# Point mutations in a nanobody against a BPL/LPL catalytic domain-containing protein

Target, from green plants (Viridiplantae): MTGGLQNGARPVMRMLRLKGFPIFQQLLLEERLLRTSNDNWCVINDGTSPPAIVMGISGKPEKLLDVEKVVKDDLCVIKRFSGGGTVVVDEDTLFVSLICSRSAVPDLQLYPRHIMNWTELLYVPVFEKVHGFKLREHDYVFNDRKFGGNAQSITKNRWLHHTSFLWDYRDSRMAYLKVPERAPAYRQARDHSDFICRLQDFFPSREYFVDTIAEGLEHHFILGEENLNDVVDEFAERSHISSTNVLSRDDLAASLKHLS

Starting nanobody (VHH): QVQLVESGGGLVQAGGSLRLSCAASGFTSKGGAQAWFRRAPGKEREFVAYIGFTGLRTEYTDSVKGRFTISRDHAKNTVSLQMNSLRPEDTAVYYCAKVRFSYGESFSYWGQGTRVTVSA

Structure prediction before any mutation:
Amino acid sequence: MTGGLQNGARPVMRMLRLKGFPIFQQLLLEERLLRTSNDNWCVINDGTSPPAIVMGISGKPEKLLDVEKVVKDDLCVIKRFSGGGTVVVDEDTLFVSLICSRSAVPDLQLYPRHIMNWTELLYVPVFEKVHGFKLREHDYVFNDRKFGGNAQSITKNRWLHHTSFLWDYRDSRMAYLKVPERAPAYRQARDHSDFICRLQDFFPSREYFVDTIAEGLEHHFILGEENLNDVVDEFAERSHISSTNVLSRDDLAASLKHLS
Amino acid sequence: QVQLVESGGGLVQAGGSLRLSCAASGFTSKGGAQAWFRRAPGKEREFVAYIGFTGLRTEYTDSVKGRFTISRDHAKNTVSLQMNSLRPEDTAVYYCAKVRFSYGESFSYWGQGTRVTVSA
Repeated sequence: MTGGLQNGARPVMRMLRLKGFPIFQQLLLEERLLRTSNDNWCVINDGTSPPAIVMGISGKPEKLLDVEKVVKDDLCVIKRFSGGGTVVVDEDTLFVSLICSRSAVPDLQLYPRHIMNWTELLYVPVFEKVHGFKLREHDYVFNDRKFGGNAQSITKNRWLHHTSFLWDYRDSRMAYLKVPERAPAYRQARDHSDFICRLQDFFPSREYFVDTIAEGLEHHFILGEENLNDVVDEFAERSHISSTNVLSRDDLAASLKHLS
Repeated sequence: QVQLVESGGGLVQAGGSLRLSCAASGFTSKGGAQAWFRRAPGKEREFVAYIGFTGLRTEYTDSVKGRFTISRDHAKNTVSLQMNSLRPEDTAVYYCAKVRFSYGESFSYWGQGTRVTVSA
């Protein structure tokens, strides 16, 4: 009579699977769940629309973006509540967000390094059929080519780890991003086509990839499936201070005055 | 309005087979982990079988391994328990259960049960 006890010993995780959900709304939901829920969550968004740029909370557009091109093309720019780098996201970006209580992973210390290392363990069975999966700095890679980038937000008793996975990408959208002052060491001055790779080249479908993530999570959690409207209704009246915002055209125009 | 309804119980001779089904209605989502539990006369409820969120992971209590198979039927939107090589010790009321996403319990939605009697 051990199987039921084993299942009862694993904590529950609430799984919310979204498709094409606007990234700004996803980030608002993630921040609300981090700050006002006591439950463990996995939020998956299978692509987002419209395309957007998402910057870490301390990011400066003039240092990270081709601001003139962004303004000309009227591309949405979002500052998220978490730290980390800048990404361009669209219908071929897959998002996986873990939002958990301190107790969700026994003995896990709530520091970025420890959470990163645990997520590598989580993703081992997901990527086991592809050679060379590992965590390098803040990125998931196959050997030395990035396919996923990570950022975190940590409070006293809760943590969030969210990932943007490259199912596919467009060179034209990468052009909005400046080469950062400090690139990851493993990049070794490579062009993006040699530095990144596409998950579509390694998995038969997006649906299969999402299912494989859920299967990997079942090693650690008992998963319950959520419906978006039920979740929105449950948390609608819970107040919190929000750090997630969209930069206005005036904000972006003002940043042009800081170009050297 | 959420309901889990078990069916397929009955009287069967030892060595025989039965197939139990669990129909879920009123749930806004069709996924999530499900399990079968049983309660024999005079005993506490015990775990029997589990099927995970995607349907690929299954787990069984030791006494039923190799004899019972849990499965999800996408066409019928049901979870089933195929019970082969039945023994008198398998006599019990069988309950299906589904994960609840509120604090405290992994399996909080329960059916009313279906009786299985295995005669010698």

Residues are numbered sequentially along each chain, not by an antibody scheme. The site centres on an acidic target helix carrying E215 and E218 and a strand running from I222 to E226, with R10 and D230 nearby. The nanobody's CDR1 lies along the strand, CDR2 meets the helix, and CDR3 touches target G224 and E226. All structures and binding effects described here, however plausible, are computed and have not been measured.

## F53E

F53E is predicted to be a large loss for binding. In CDR2, F53 rests against target M15, R17, A214, E218, L223 and E225, and its backbone hydrogen-bonds to E218. The mutant cannot be placed reliably on the target. Glutamate probably fits badly because it replaces a nonpolar surface with a negative charge between two target glutamates.

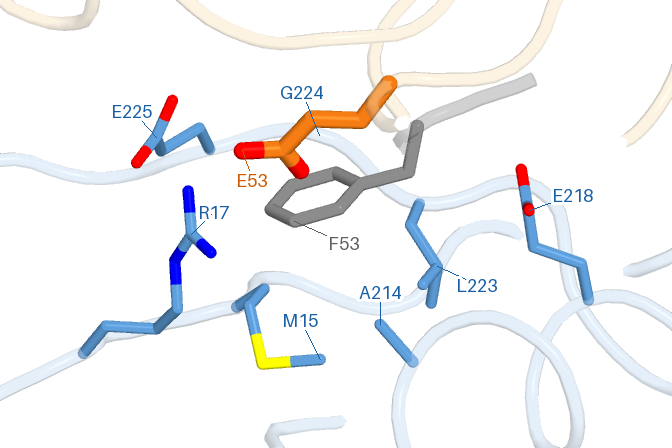
F53E laid onto the starting pose, with the old side chain gray, the new one orange, and target residues including E218, L223 and E225 blue. Only one of the repeated predictions is pictured each time, with dashes for its possible hydrogen bonds; the discussion ignores those that don't recur across predictions.

## S29R

The modelled interaction of the S29R mutant loses strength against the starting design. S29 in CDR1 contacts target E225 and hydrogen-bonds to its backbone. Arginine might seem a good partner for that glutamate, but no dependable binding mode emerges. A short hydroxyl side chain may suit this backbone contact better than a long, charged one.

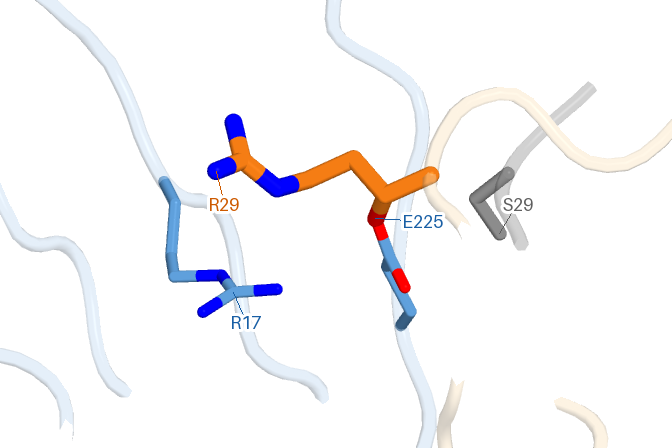
S29R beside target R17 and E225.

## A33W

With A33W, predicted affinity for the target worsens sharply. A33 in CDR1 makes a main-chain hydrogen bond with the backbone of target L223, which requires the chains to lie close together. The mutant's position is uncertain, but the bulky indole ring plausibly obstructs that approach.

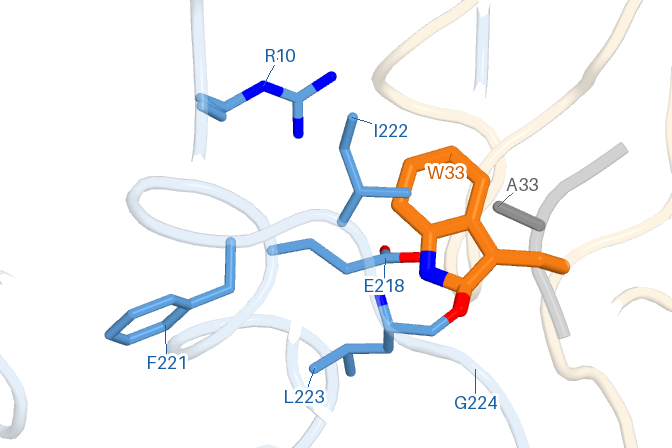
A33W with target R10, E218 and F221 to G224.

## R57K

The R57K mutant is expected to bind less tightly than the starting design. R57 in CDR2 lies against target E218, close to the like charge of target R10. Lysine keeps the positive charge, so the loss may reflect the missing guanidinium group, which offers a flat surface and more hydrogen-bond donors. The mutant complex is too uncertain to confirm this.

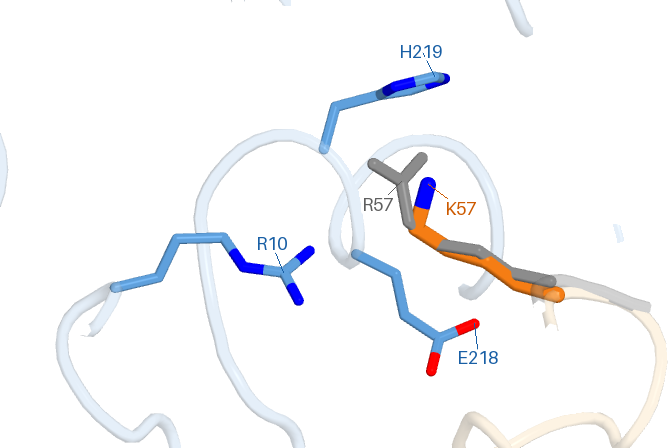
R57K near target R10, E218 and H219.

## G32I

G32I is a predicted loss for binding. G32 in CDR1 only grazes target L223 and E225, and the isoleucine mutant has no well-defined placement. A branched side chain may crowd the target strand or restrict a loop conformation that glycine allows.

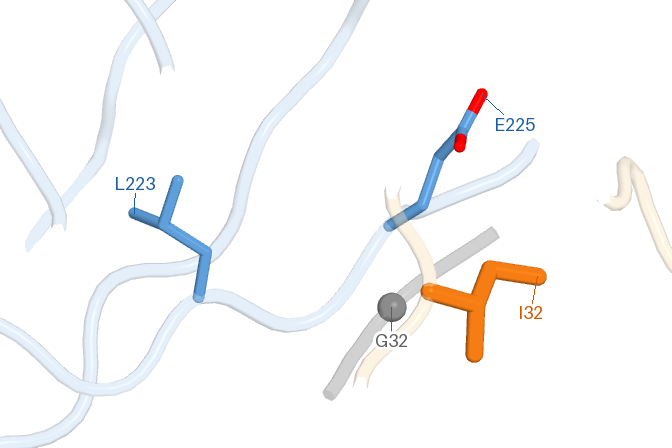
G32I facing target L223 and E225.

## G32S

The computed interaction also weakens with G32S, relative to the starting design. Again, no reliable contacts can be assigned in place of glycine's light touch on the target strand. Because even small, polar serine is disfavored, the position may depend on glycine's backbone freedom or its lack of a side chain.

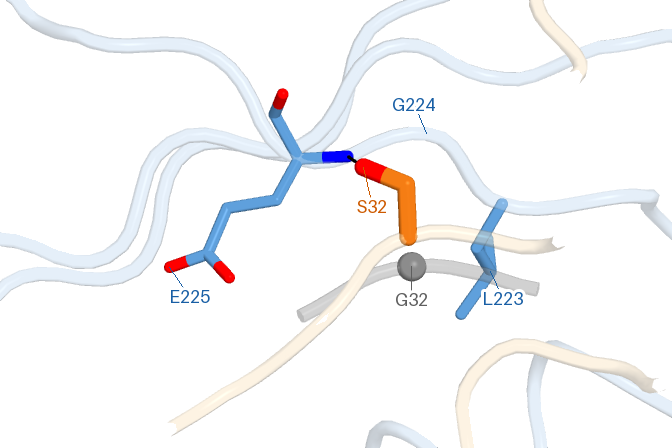
G32S alongside target L223, G224 and E225.

## S106V

With S106V, predicted affinity falls. S106 in CDR3 sits at the margin of the interface, just reaching target G8, V12 and I222. Valine could in principle suit those nonpolar neighbours, but the mutant does not settle into a clear binding mode. The contacts do not explain the loss.

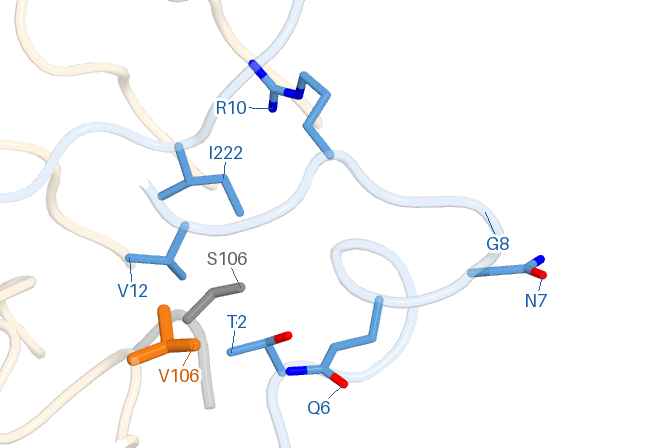
S106V with nearby target residues, including G8, V12 and I222.

## T28S

The T28S mutant is expected to bind about as well as the starting design. T28 in CDR1 touches target N227 and hydrogen-bonds to target D230. Serine keeps the hydrogen bond and gives up the N227 contact, suggesting that the hydroxyl matters more than the methyl group. The mutation is not carried forward, and the starting sequence remains the best design so far.

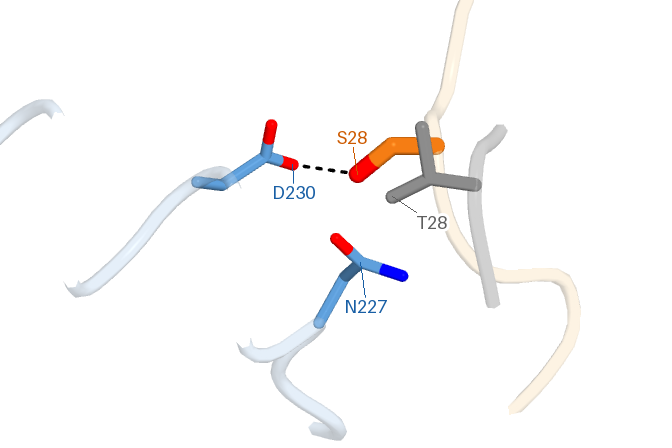
T28S beside target N227 and D230.

## L56K

L56K is a predicted gain for binding. L56 in CDR2 leans on target E215 without complementing its charge. Lysine preserves that contact and adds a salt bridge to the same residue. The gain likely comes from pairing a long aliphatic chain with a positive tip on this acidic helix. L56K is carried forward.

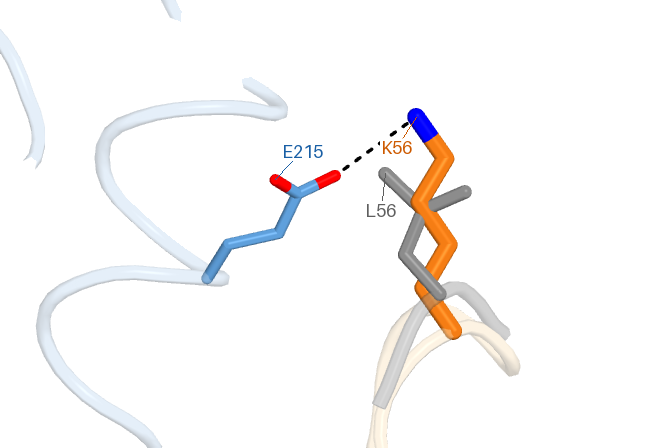
L56K next to target E215.

## F53L

The modelled interaction of the F53L mutant gains strength over the L56K design. Leucine keeps the backbone hydrogen bond to target E218 and the contacts with L223 and E225, but no longer packs against M15, R17, A214, E218 or G224.

Other binder residues adjust. T54 now meets target E218, K30 replaces S29 in packing against target E225, and the G31 backbone hydrogen bond shifts to the main chain of E225. Taken with F53E, this suggests that position 53 favors a hydrophobic side chain, and that a smaller one lets the loops seat better. F53L is retained.

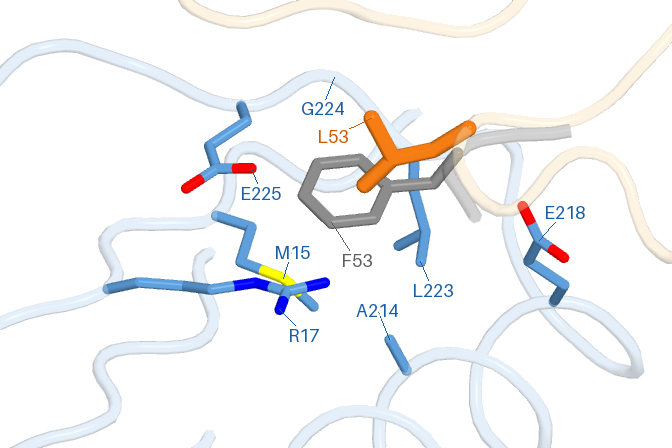
F53L among target residues including M15, R17, E218, L223 and E225.

## S106P

With S106P, predicted affinity improves over L56K+F53L. Serine only brushes target R10, V12 and I222, whereas proline rests against I222. New packing also appears between binder T28 and target D230, binder S29 and target E225, and binder L53 and target G224. Target E225 loses its contact with binder K30 and its main-chain hydrogen bond with binder G31.

Valine was unfavorable here, although in the starting background, so hydrophobicity alone is an unlikely explanation. The proline ring may hold CDR3 in a suitable shape. S106P is kept.

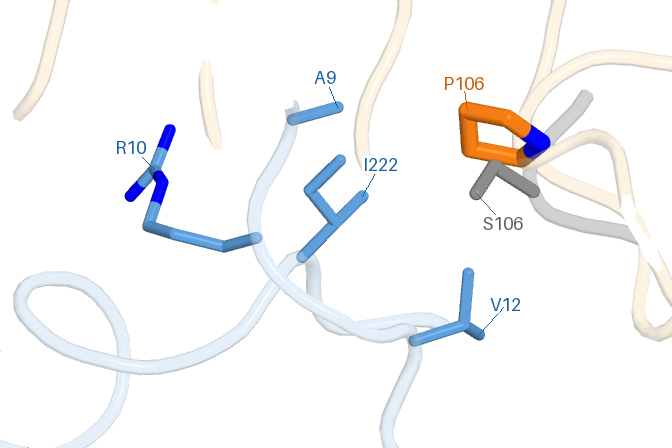
S106P near target A9, R10, V12 and I222.

## R100G

The R100G mutant is expected to bind more tightly than the best design so far, L56K+F53L+S106P. R100 in CDR3 makes no persistent contact with the target, and glycine only skims target V12, so direct contacts do not account for the gain. Removing a large charged side chain, or freeing the backbone, may help the rest of the loop fit. R100G is carried forward.

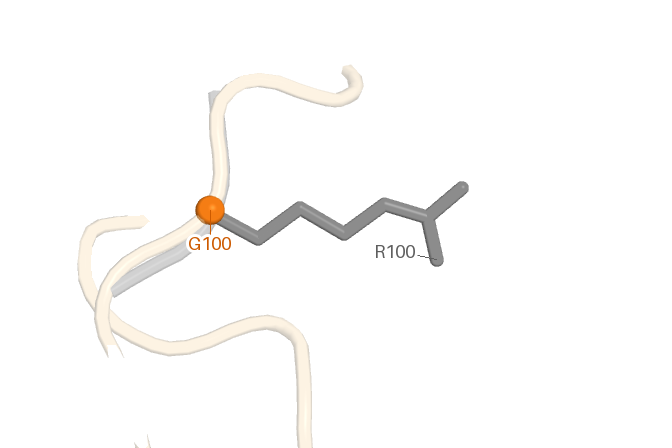
R100G, with no target residue close enough to be drawn.

## G32Y

G32Y is predicted to be a large loss against the best design so far. Glycine lightly touches target L223, G224 and E225, while tyrosine packs against G224 and E225 and hydrogen-bonds to the E225 backbone. However, binder T28 loses both its hydrogen bond and its packing with target D230, and binder S29 no longer packs against E225. The ring appears to gain its contacts by displacing the rest of CDR1, consistent with the preference for glycine over isoleucine and serine.

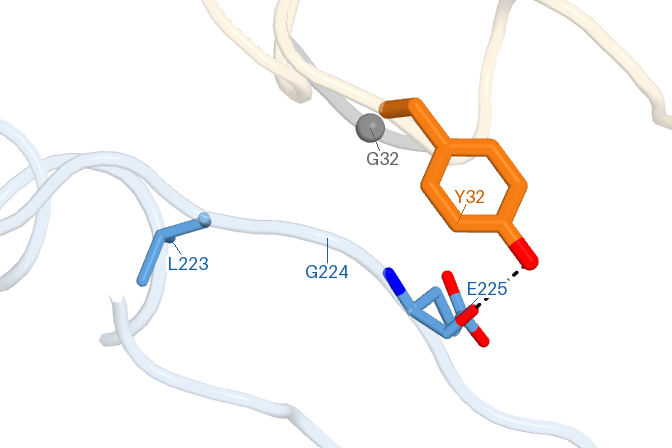
G32Y against target L223, G224 and E225.

## A33M

The computed interaction of the A33M mutant is much weaker than that of the best design so far. Methionine reaches target I222, but the main-chain hydrogen bond with target L223 disappears. Binder T28 also loses its contacts with target D230, and binder G31 its hydrogen bond to target E225. As with tryptophan, a larger side chain probably pushes CDR1 off the strand.

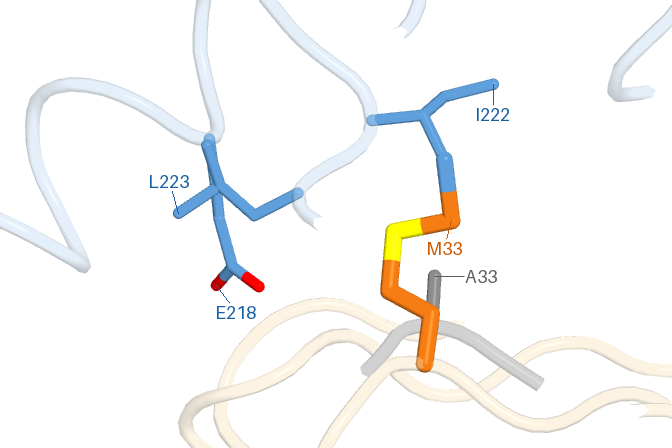
A33M with target E218, I222 and L223.

## G52L

With G52L, predicted affinity drops far below that of the best design so far. G52 in CDR2 makes only marginal contact with target E218, and the mutant yields no trustworthy complex. There may be no room for leucine where this loop approaches the helix.

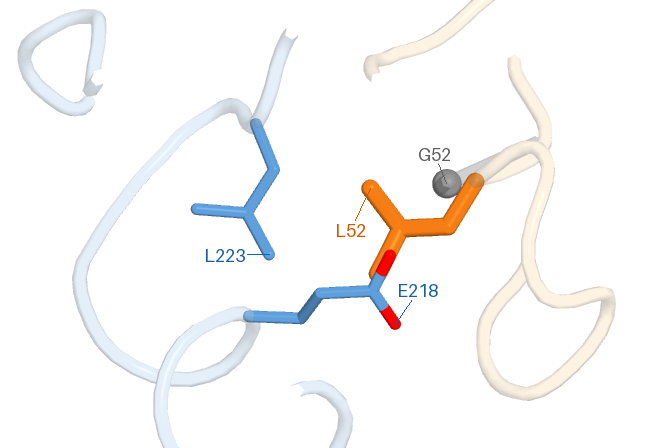
G52L laid onto the earlier design's pose, near target E218 and L223.

## F53L+L56K+R100G+S106P

The best design overall carries these four mutations and is predicted to bind far better than the start, with a confidently modelled interface.

Final sequence: QVQLVESGGGLVQAGGSLRLSCAASGFTSKGGAQAWFRRAPGKEREFVAYIGLTGKRTEYTDSVKGRFTISRDHAKNTVSLQMNSLRPEDTAVYYCAKVGFSYGEPFSYWGQGTRVTVSA

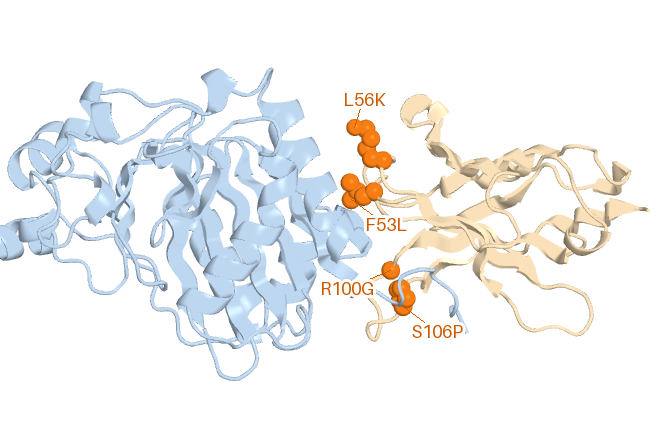
The final complex, with the target pale blue, the nanobody pale orange and the side chains of F53L+L56K+R100G+S106P as orange spheres.

## What the predictions favor

Along the target strand, the predictions favor a close-fitting CDR1. Binder G31 and A33 hydrogen-bond through their backbones to target E225 and L223. Small hydroxyl side chains suit binder positions 28 (threonine or serine) and 29 (serine), which reach target D230 and the E225 backbone.

At the acidic helix, they favor lysine at binder position 56, opposite target E215, and arginine at 57, against target E218 and H219. Binder T54 hydrogen-bonds to target E218, and binder E59 pairs with target R10. Binder position 53 does best with a medium-sized hydrophobic residue, leucine.

In CDR3, they favor nonpolar contacts from V99, F101 and P106 around target V12 and I222, with glycine at binder position 100.

The binder changes to avoid are a negative charge at 53, arginine at 29, lysine at 57, valine at 106, and added bulk at G32, A33 or G52. At those three small residues, sparse side-chain contact does not appear to mean room to grow.